# Mutations in an antibody Fv designed against a ribbon-helix-helix protein

Target, a ribbon-helix-helix protein from Hyphomicrobiales: MTALTDNARPRKHSLNIAGHRTSISLEDAFWTALREIAREEQRPVGDIVAEIDGARGASGLSSAIRVYVLSRYRQKATWQQGQR

Starting Fv, numbered sequentially along each chain: VH: EVQLQESGPSLVKPSQTLSLTCSVTGDSIKNRYWSWIRKFPGNKLEYMGYIKQSENTLYHPSLKSRISITRDTSKNQYYLQLNSVTTEDTATYYCASKRQYVWGAGTTVTVSS VL: DIVLTQSPATLSVTPGDSVSLSCRASQSLGFHGHWYQQKSHESPRLLIKYVKRLASGIPSRFSGSGSGTDFTLSINSVETEDFGMYFCQQSFTGPSTFGGGTKLEIK

Predicted complex (target, then binder):
């Protein structure tokens, strides 16, 4: 219940990406999910964000991150369901 | 530098269990995810599964009923068991880090009567 | 499962030629496509990770490009040590899958 009510407001996060600072605005749920993805892939959050930044085209970086996080969790859920 | 080496039998009879060992040097196995990958005759590669640092595992769905990946951190080794093998399990078996930056040399296993 | 289709199955070239190898995915991979080289009697060697990032120690004549479902490995001025098998891989979703390979061989 707490996660459903706590994560409506985006917060700013500073990241060092490829040698320069970038600020992103993410809701706690997406920020936490991004850090979980980084931990499971055993690589820094900054590396993942740098790759999203390089691939996003015209969309804003925070929006691209949210879409990426959703994609990863949807695929993870499908994969884990098959592991039952 | 991290190195991986597979060991086990080169010949296994149908219906038996294939058991392979991966010995890891240059890093502790508890801090990474470790995989088994096999290459069939004809160059088809299949990602069989991996074990996480938590010891939770994720397996290819087609193998789920007969595969087991385990580890022994005191020996710095992790293992593959594949039950009820058939000739279709004949392949070269590789151990690898999950990101496949370091692969073992591979060991060829033939399943034949 | 995500199917990766590599084409052509075989490329016959002379050293010095430039070539492109194609990998097509059955659904979008985002940037989670990778390329490996495997020479005879060797284990696979990572060439390109995440579409276009050259792995450590790989010569700059190798490059990667593409997005979504279509990815390309390019070799500018093929050298004799480049002959062998090339595989693409996706790590977007489990199970991770590989293409069927392209054999690069001397003409």
């Amino acid at each position: 219940m707490t996660a459903l009510t706590d994560n409506a407001r985006p917060r700013k996060h500073s990241l060092n990406i490829a040698g320069h600072r970038t600020s992103i605005s993410l809701e706690d749920a997406f920020w936490t999910a991004l850090r979980e993805i980084a931990r499971e892939e055993q690589r820094p959050v900054g590396d993942i964000v740098a790759e999203i930044d390089g691939a996003r085209g015209a969309s804003g970086l925070s929006s691209a991150i949210r879409v990426y996080v959703l994609s990863r969790y949807r695929q993870k859920a499908t994969w884990q369901q098959g592991q039952r | 530098e991290v190195q991986l080496q597979e060991s086990g039998p080169s010949l296994v009879k149908p219906s038996q269990t294939l058991s392979l060992t991966c010995s890891v040097t240059g890093d502790s196995i508890k801090n990474r995810y470790w995989s088994w990958i096999r290459k069939f005759p004809g160059n088809k590669l299949e990602y069989m599964g991996y074990i996480k640092q938590s010891e939770n595992t994720l397996y290819h769905p087609s193998l789920k009923s007969r595969i087991s990946i385990t580890r022994d951190t005191s020996k710095n080794q992790y293992y593959l068991q594949l039950n009820s093998v058939t000739t279709e399990d004949t392949a070269t078996y590789y151990c690898a880090s999950k990101r496949q930056y370091v692969w073992g040399a591979g060991t060829t296993v033939t399943v034949s009567s | 499962d995500i199917v990766l289709t590599q084409s052509p199955a075989t490329l016959s070239v002379t050293p010095g030629d430039s070539v492109s190898l194609s990998c097509r995915a059955s659904q979008s991979l985002g940037f989670h496509g990778h390329w490996y080289q495997q020479k005879s009697h060797e284990s696979p060697r990572l060439l390109i990770k995440y579409v276009k990032r050259l792995a450590s120690g790989i010569p700059s004549r190798f490059s990667g490009s593409g997005s979504g479902t279509d990815f390309t490995l390019s070799i500018n001025s093929v050298e004799t040590e480049d002959f062998g098998m090339y595989f693409c891989q996706q790590s977007f979703t489990g199970p991770s899958t590989f293409g069927g390979g392209t054999k690069l061989e001397i003409k």

All structures and binding changes described here are computational predictions, not experimental observations.

Trial 1. Heavy-chain L58→N (CDR-H2) was combined with light-chain T93→V and G94→F (CDR-L3). L58 had rested against target W79 and Q83, T93 had hydrogen-bonded to target Q75, and G94 had grazed target W79. The set was predicted to diminish binding greatly and was discarded. No reliable complex emerged. Lost nonpolar contact, a lost hydroxyl or crowding near the tryptophan could each have contributed.

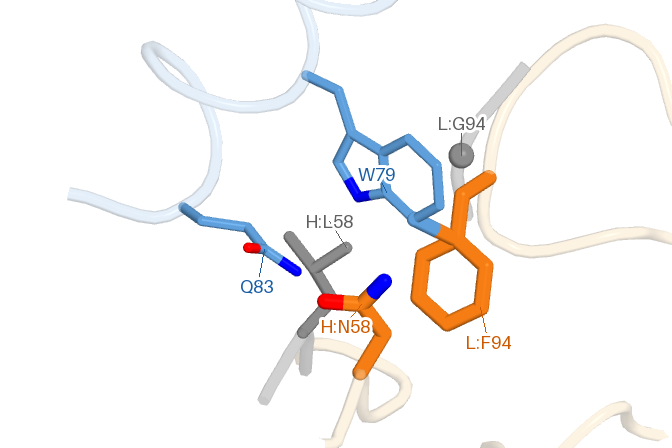
Heavy-chain L58→N and light-chain G94→F near target W79 and Q83, with old side chains gray, new ones orange and target residues blue. In every panel, a dashed line is a polar contact in that particular model; only those that persist from model to model count as bonds in the text.

Trial 2. Light-chain Q27→L changed a CDR-L1 residue that only brushed target Q75. It was predicted to be neutral, and the starting design was retained. Leucine made equally faint contact, suggesting that this peripheral position contributed little at that stage.

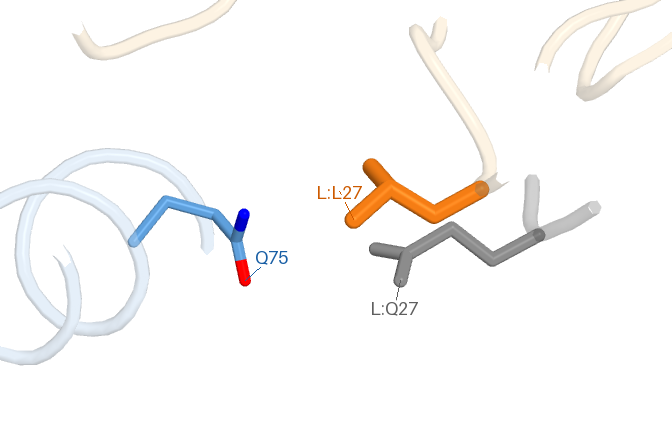
Light-chain Q27→L beside target Q75.

Trial 3. Heavy-chain Y33→H (CDR-H1) accompanied light-chain R53→K (CDR-L2) and G94→I. Y33 had lightly touched target R39, E40 and Q42, R53 had formed a salt bridge with target E51, and G94 had skimmed target W79. The combination was predicted to be strongly deleterious and was dropped. The binder could not be placed with confidence, leaving the cause unresolved. Lysine keeps the charge but lacks arginine's broad hydrogen-bonding group, while isoleucine restricts a backbone that glycine leaves flexible.

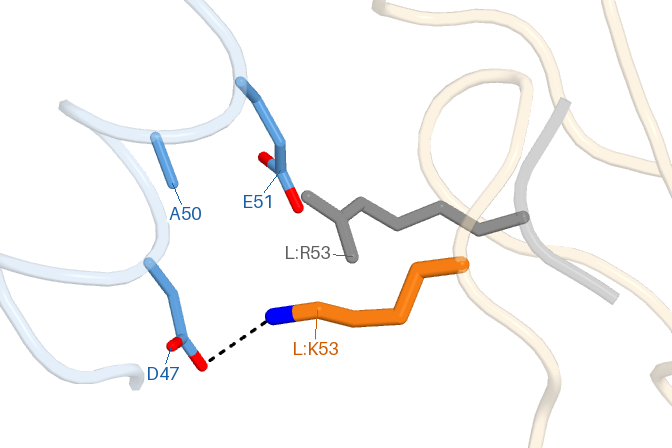
Light-chain R53→K with target D47, A50 and E51.

Trial 4. Heavy-chain R99→S shortened a CDR-H3 residue that had made marginal contact with target Q42. This was predicted to boost binding, and the variant became the best design so far. Serine had no persistent contact with the target, so new interactions did not explain the gain. Removing a long, positive side chain may have eased the approach to the target loop bearing Q42 and R43.

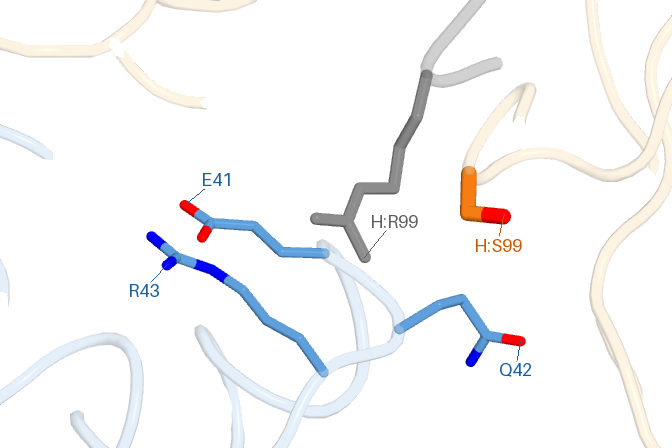
Heavy-chain R99→S near target E41, Q42 and R43.

Trial 5. Heavy-chain R32→L was paired with light-chain H32→A, both in the first CDR of their chains. R32 had grazed target Q42, whereas H32 had hydrogen-bonded to target Y68 and lain against both Y68 and R72. A large loss of binding was predicted, and neither mutation was kept. The modelled complex was too uncertain to interpret. Losing the histidine was the likelier cause, since alanine supplies neither a ring nor a polar group, but it was not tested alone.

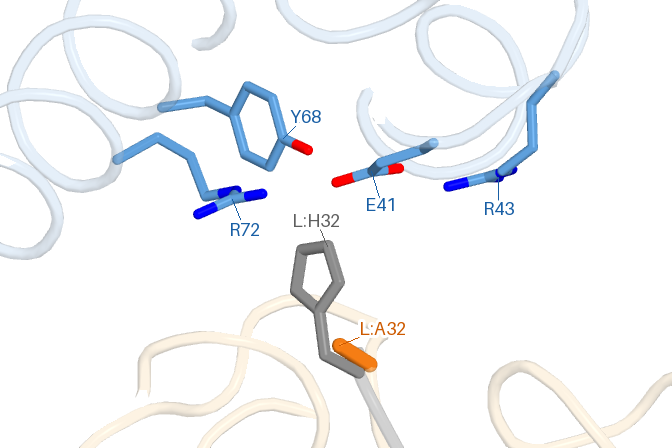
Light-chain H32→A with target E41, R43, Y68 and R72.

Trial 6. Heavy-chain Y33→F and L58→I were introduced together. In the best design so far, Y33 lay against target E40 and Q42 with a backbone hydrogen bond to Q42, and L58 contacted target W79 and Q83. The pair was predicted to be beneficial and was carried forward. F33 preserved the tyrosine's contacts, suggesting that the hydroxyl was dispensable, and I58 kept only the contact with W79. These changes did not account for the gain or show which mutation produced it.

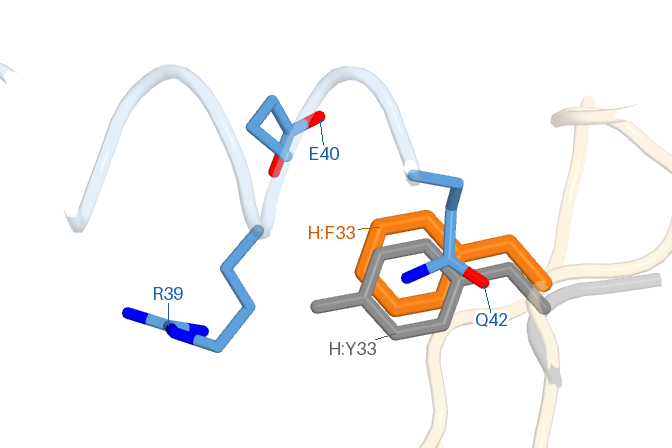
Heavy-chain Y33→F beside target R39, E40 and Q42.

Trial 7. Heavy-chain N31→D (CDR-H1) was combined with light-chain G30→F (CDR-L1). N31 had brushed target Q42, and G30 had made no lasting contact. Predicted binding was essentially unchanged, so the pair was not adopted. D31 formed a backbone hydrogen bond to target Q42, and F30 settled against target Y68 and S71. The added contacts may have been offset by a cost, such as placing an aspartate near the acidic target residues E40 and E41.

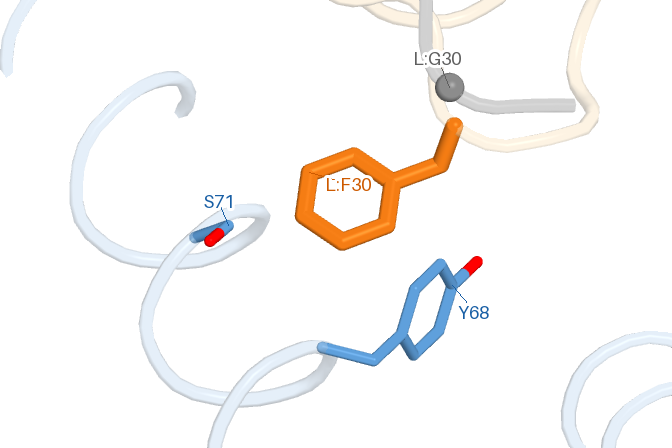
Light-chain G30→F with target Y68 and S71.

Trial 8. Heavy-chain F33→V and Y59→F were made alongside light-chain F31→Y. F33 had contacted target E40 and Q42, Y59 in CDR-H2 had made a backbone hydrogen bond to target Q83, and F31 in CDR-L1 had nestled against target E51, I52 and Y68. The set was predicted to diminish binding sharply and was rejected. No dependable binding arrangement was obtained. Valine may have been too small to replace the ring, or the new tyrosine hydroxyl may have suited the partly nonpolar site around target I52 poorly.

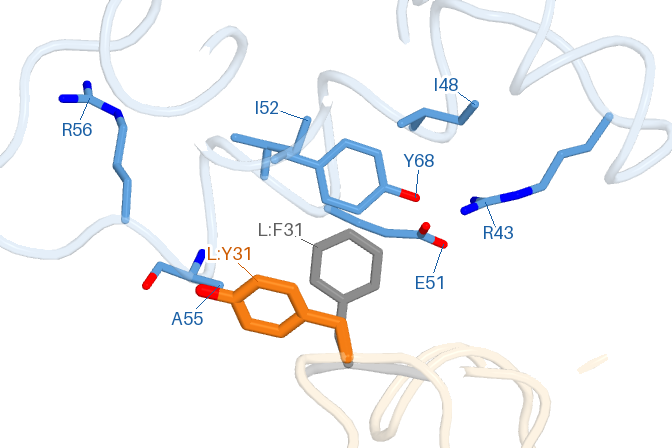
Light-chain F31→Y, laid onto the earlier design's pose, among target R43, I48, E51, I52, A55, R56 and Y68.

Trial 9. Heavy-chain I58→L restored the original residue, and light-chain G94→P was added. I58 had rested against target W79, which G94 only skimmed. The pair was predicted to be deleterious and was set aside. P94 gained contact and a backbone hydrogen bond with W79, while L58 made no consistent target contact. Either that loss or the stiffening of CDR-L3 could have outweighed the new interactions.

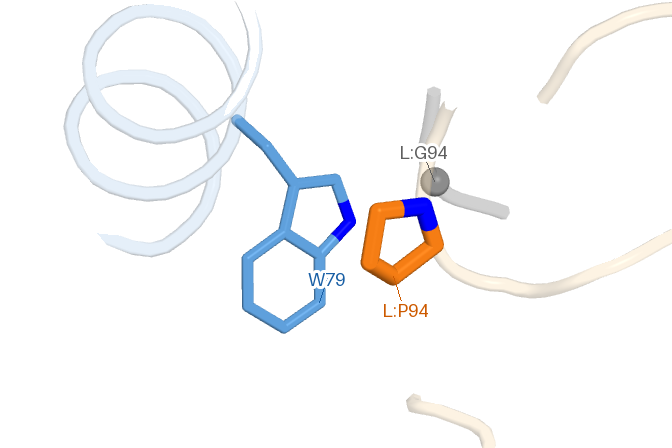
Light-chain G94→P next to target W79.

Trial 10. Light-chain G94→P was tested alone, again replacing the glycine at the edge of target W79. It was predicted to diminish binding and was not retained. Proline lay against the tryptophan, so the contacts did not explain the loss. With light-chain P95 next door, the mutation created consecutive prolines, which may have held the loop in an unfavorable shape.

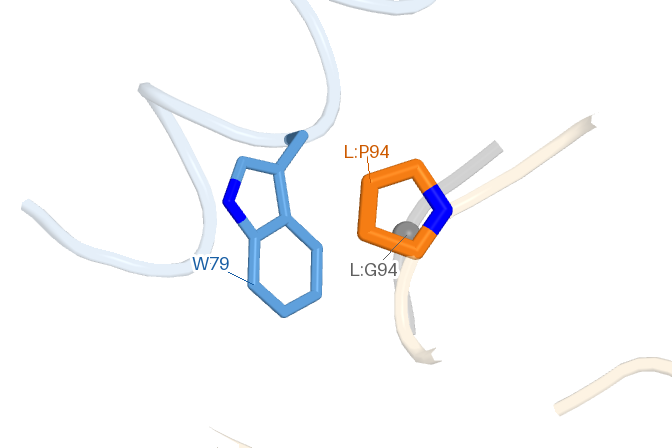
Light-chain G94→P and target W79.

Trial 11. Light-chain G30→F, G94→P and P95→L were combined. G30 had lacked a stable target contact, G94 had grazed target W79, and P95 had leaned against it. Together they were predicted to boost binding, and all three were kept. F30 met target Y68 and S71, while P94 and L95 both contacted W79. Heavy-chain N31 and Q53 gained hydrogen bonds to target Q42, and heavy-chain Y50 lost one to target E40. Replacing P95 may have let the loop accommodate proline at 94, although no variant isolated that effect.

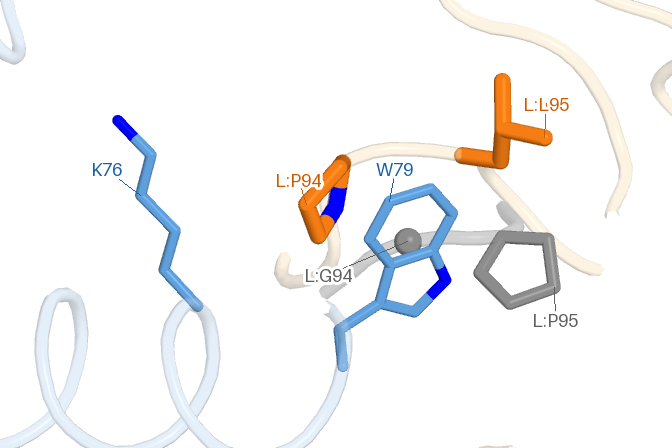
Light-chain G94→P and P95→L near target K76 and W79, with the old binder laid onto the new pose.

Trial 12. Heavy-chain Y50→F and I58→Y (CDR-H2) accompanied light-chain K52→I (CDR-L2). The old residues had made only faint contact with target E40, W79 and G54, respectively. Binding was predicted to diminish, and the best design so far stood. Y58 lay against W79, but F50 and I52 of the binder had no regular target contact, and light-chain Y50 lost its hydrogen bond to target R43. The added ring apparently did not compensate for removing two polar groups at the interface margin.

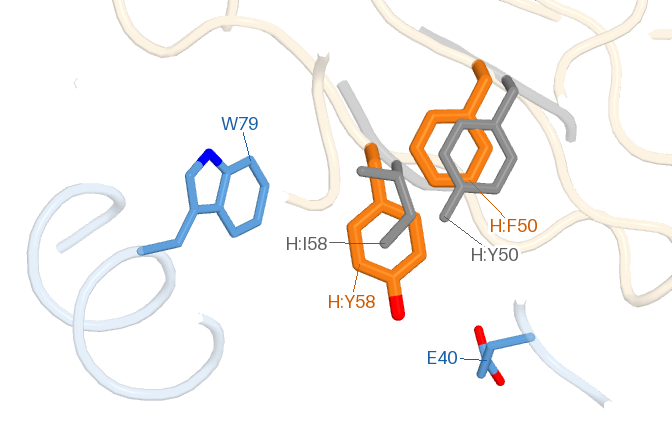
Heavy-chain I58→Y and Y50→F with target E40 and W79.

Trial 13. Heavy-chain F33→L was combined with light-chain R53→H and F92→L. F33 had contacted target E40 and Q42, and R53 had formed a salt bridge with target E51. F92 in CDR-L3 had spanned target S71, R72 and Q75, with a backbone hydrogen bond to R72. The set was predicted to be deleterious and was discarded. L33 lost its backbone hydrogen bond and most of its contact, H53 offered a hydrogen bond in place of the salt bridge, and L92 lost both the S71 contact and the bond to R72. Heavy-chain K52 also lost a salt bridge to target E40. Smaller side chains probably covered these surfaces less well.

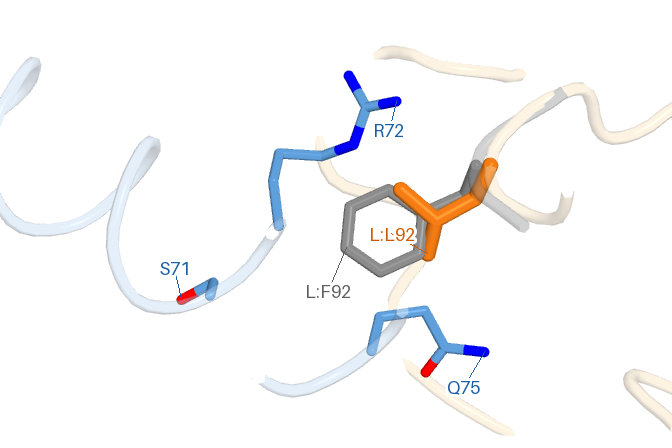
Light-chain F92→L against target S71, R72 and Q75.

Trial 14. Light-chain T93→S removed a methyl group from a residue that by then touched target Q75 without hydrogen-bonding to it. The mutation was predicted to be beneficial and was adopted. S93 kept the contact and formed a hydrogen bond to Q75, as did light-chain Q27, although light-chain Y50 lost its bond to target R43. The unbranched serine may have oriented its hydroxyl more easily in the remodelled loop.

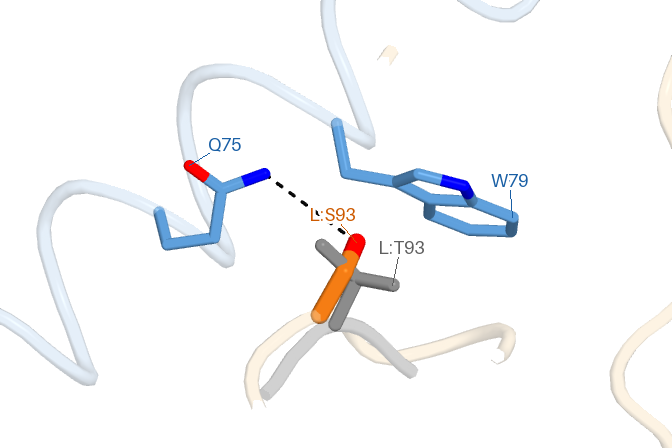
Light-chain T93→S near target Q75 and W79.

Trial 15. Heavy-chain K98→R (CDR-H3) was made with light-chain F30→Y and P94→G. K98 had brushed target E40, F30 had lain against target Y68 and S71, and P94 had contacted target K76 and W79. The combination was predicted to diminish binding and was not kept. Y30 retained its contacts and added a hydrogen bond to S71, but R98 made no sustained contact and G94 only skimmed W79. Losing the proline's contacts was a plausible cause, consistent with proline suiting position 94 when leucine follows it.

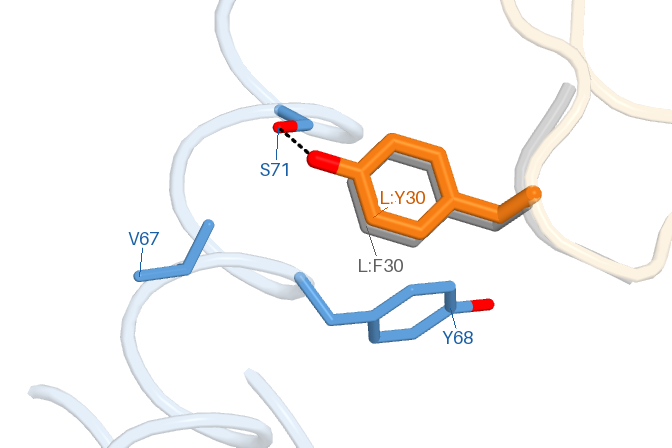
Light-chain F30→Y with target V67, Y68 and S71.

The best design overall came from trial 14 and was predicted to bind far better than the starting Fv, with a confidently modelled interface. It carried heavy-chain Y33→F, L58→I and R99→S, and light-chain G30→F, T93→S, G94→P and P95→L.

Final Fv: VH: EVQLQESGPSLVKPSQTLSLTCSVTGDSIKNRFWSWIRKFPGNKLEYMGYIKQSENTIYHPSLKSRISITRDTSKNQYYLQLNSVTTEDTATYYCASKSQYVWGAGTTVTVSS VL: DIVLTQSPATLSVTPGDSVSLSCRASQSLFFHGHWYQQKSHESPRLLIKYVKRLASGIPSRFSGSGSGTDFTLSINSVETEDFGMYFCQQSFSPLSTFGGGTKLEIK

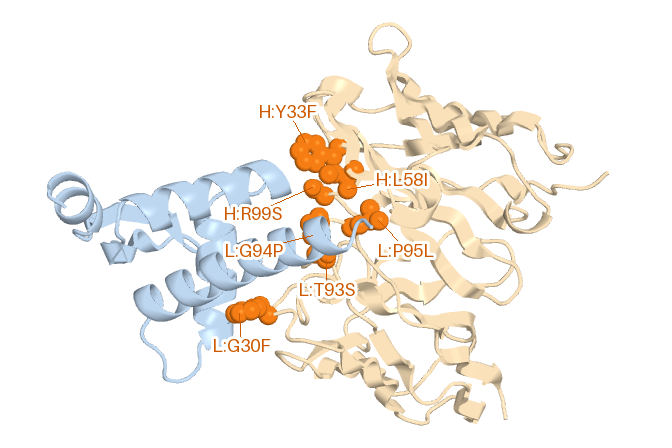
The final complex, with the target pale blue, the binder pale orange and side chains that differ from the start as orange spheres.

The predictions favored broad light-chain coverage of the target's helices. Aromatic rings at light-chain 30, 31 and 92 covered target I52, Y68, S71 and R72, with light-chain H32 hydrogen-bonding to Y68 and R72. Target Q75 suited a small hydroxyl at light-chain 93, and target W79 was met by nonpolar side chains at light-chain 94 and 95 and heavy-chain 58. Positive partners, light-chain R53 and heavy-chain K52, paired with target E51 and E40. Near target Q42, the predictions favored phenylalanine at heavy-chain 33 and a small serine at heavy-chain 99.

The clearest features to avoid, on these predictions, were arginine at heavy-chain 99 and consecutive prolines at light-chain 94 and 95. Shrinking the rings at heavy-chain 33 or light-chain 32 and 92, or replacing light-chain R53, also appeared unfavorable, though these changes were tested only in combination with others.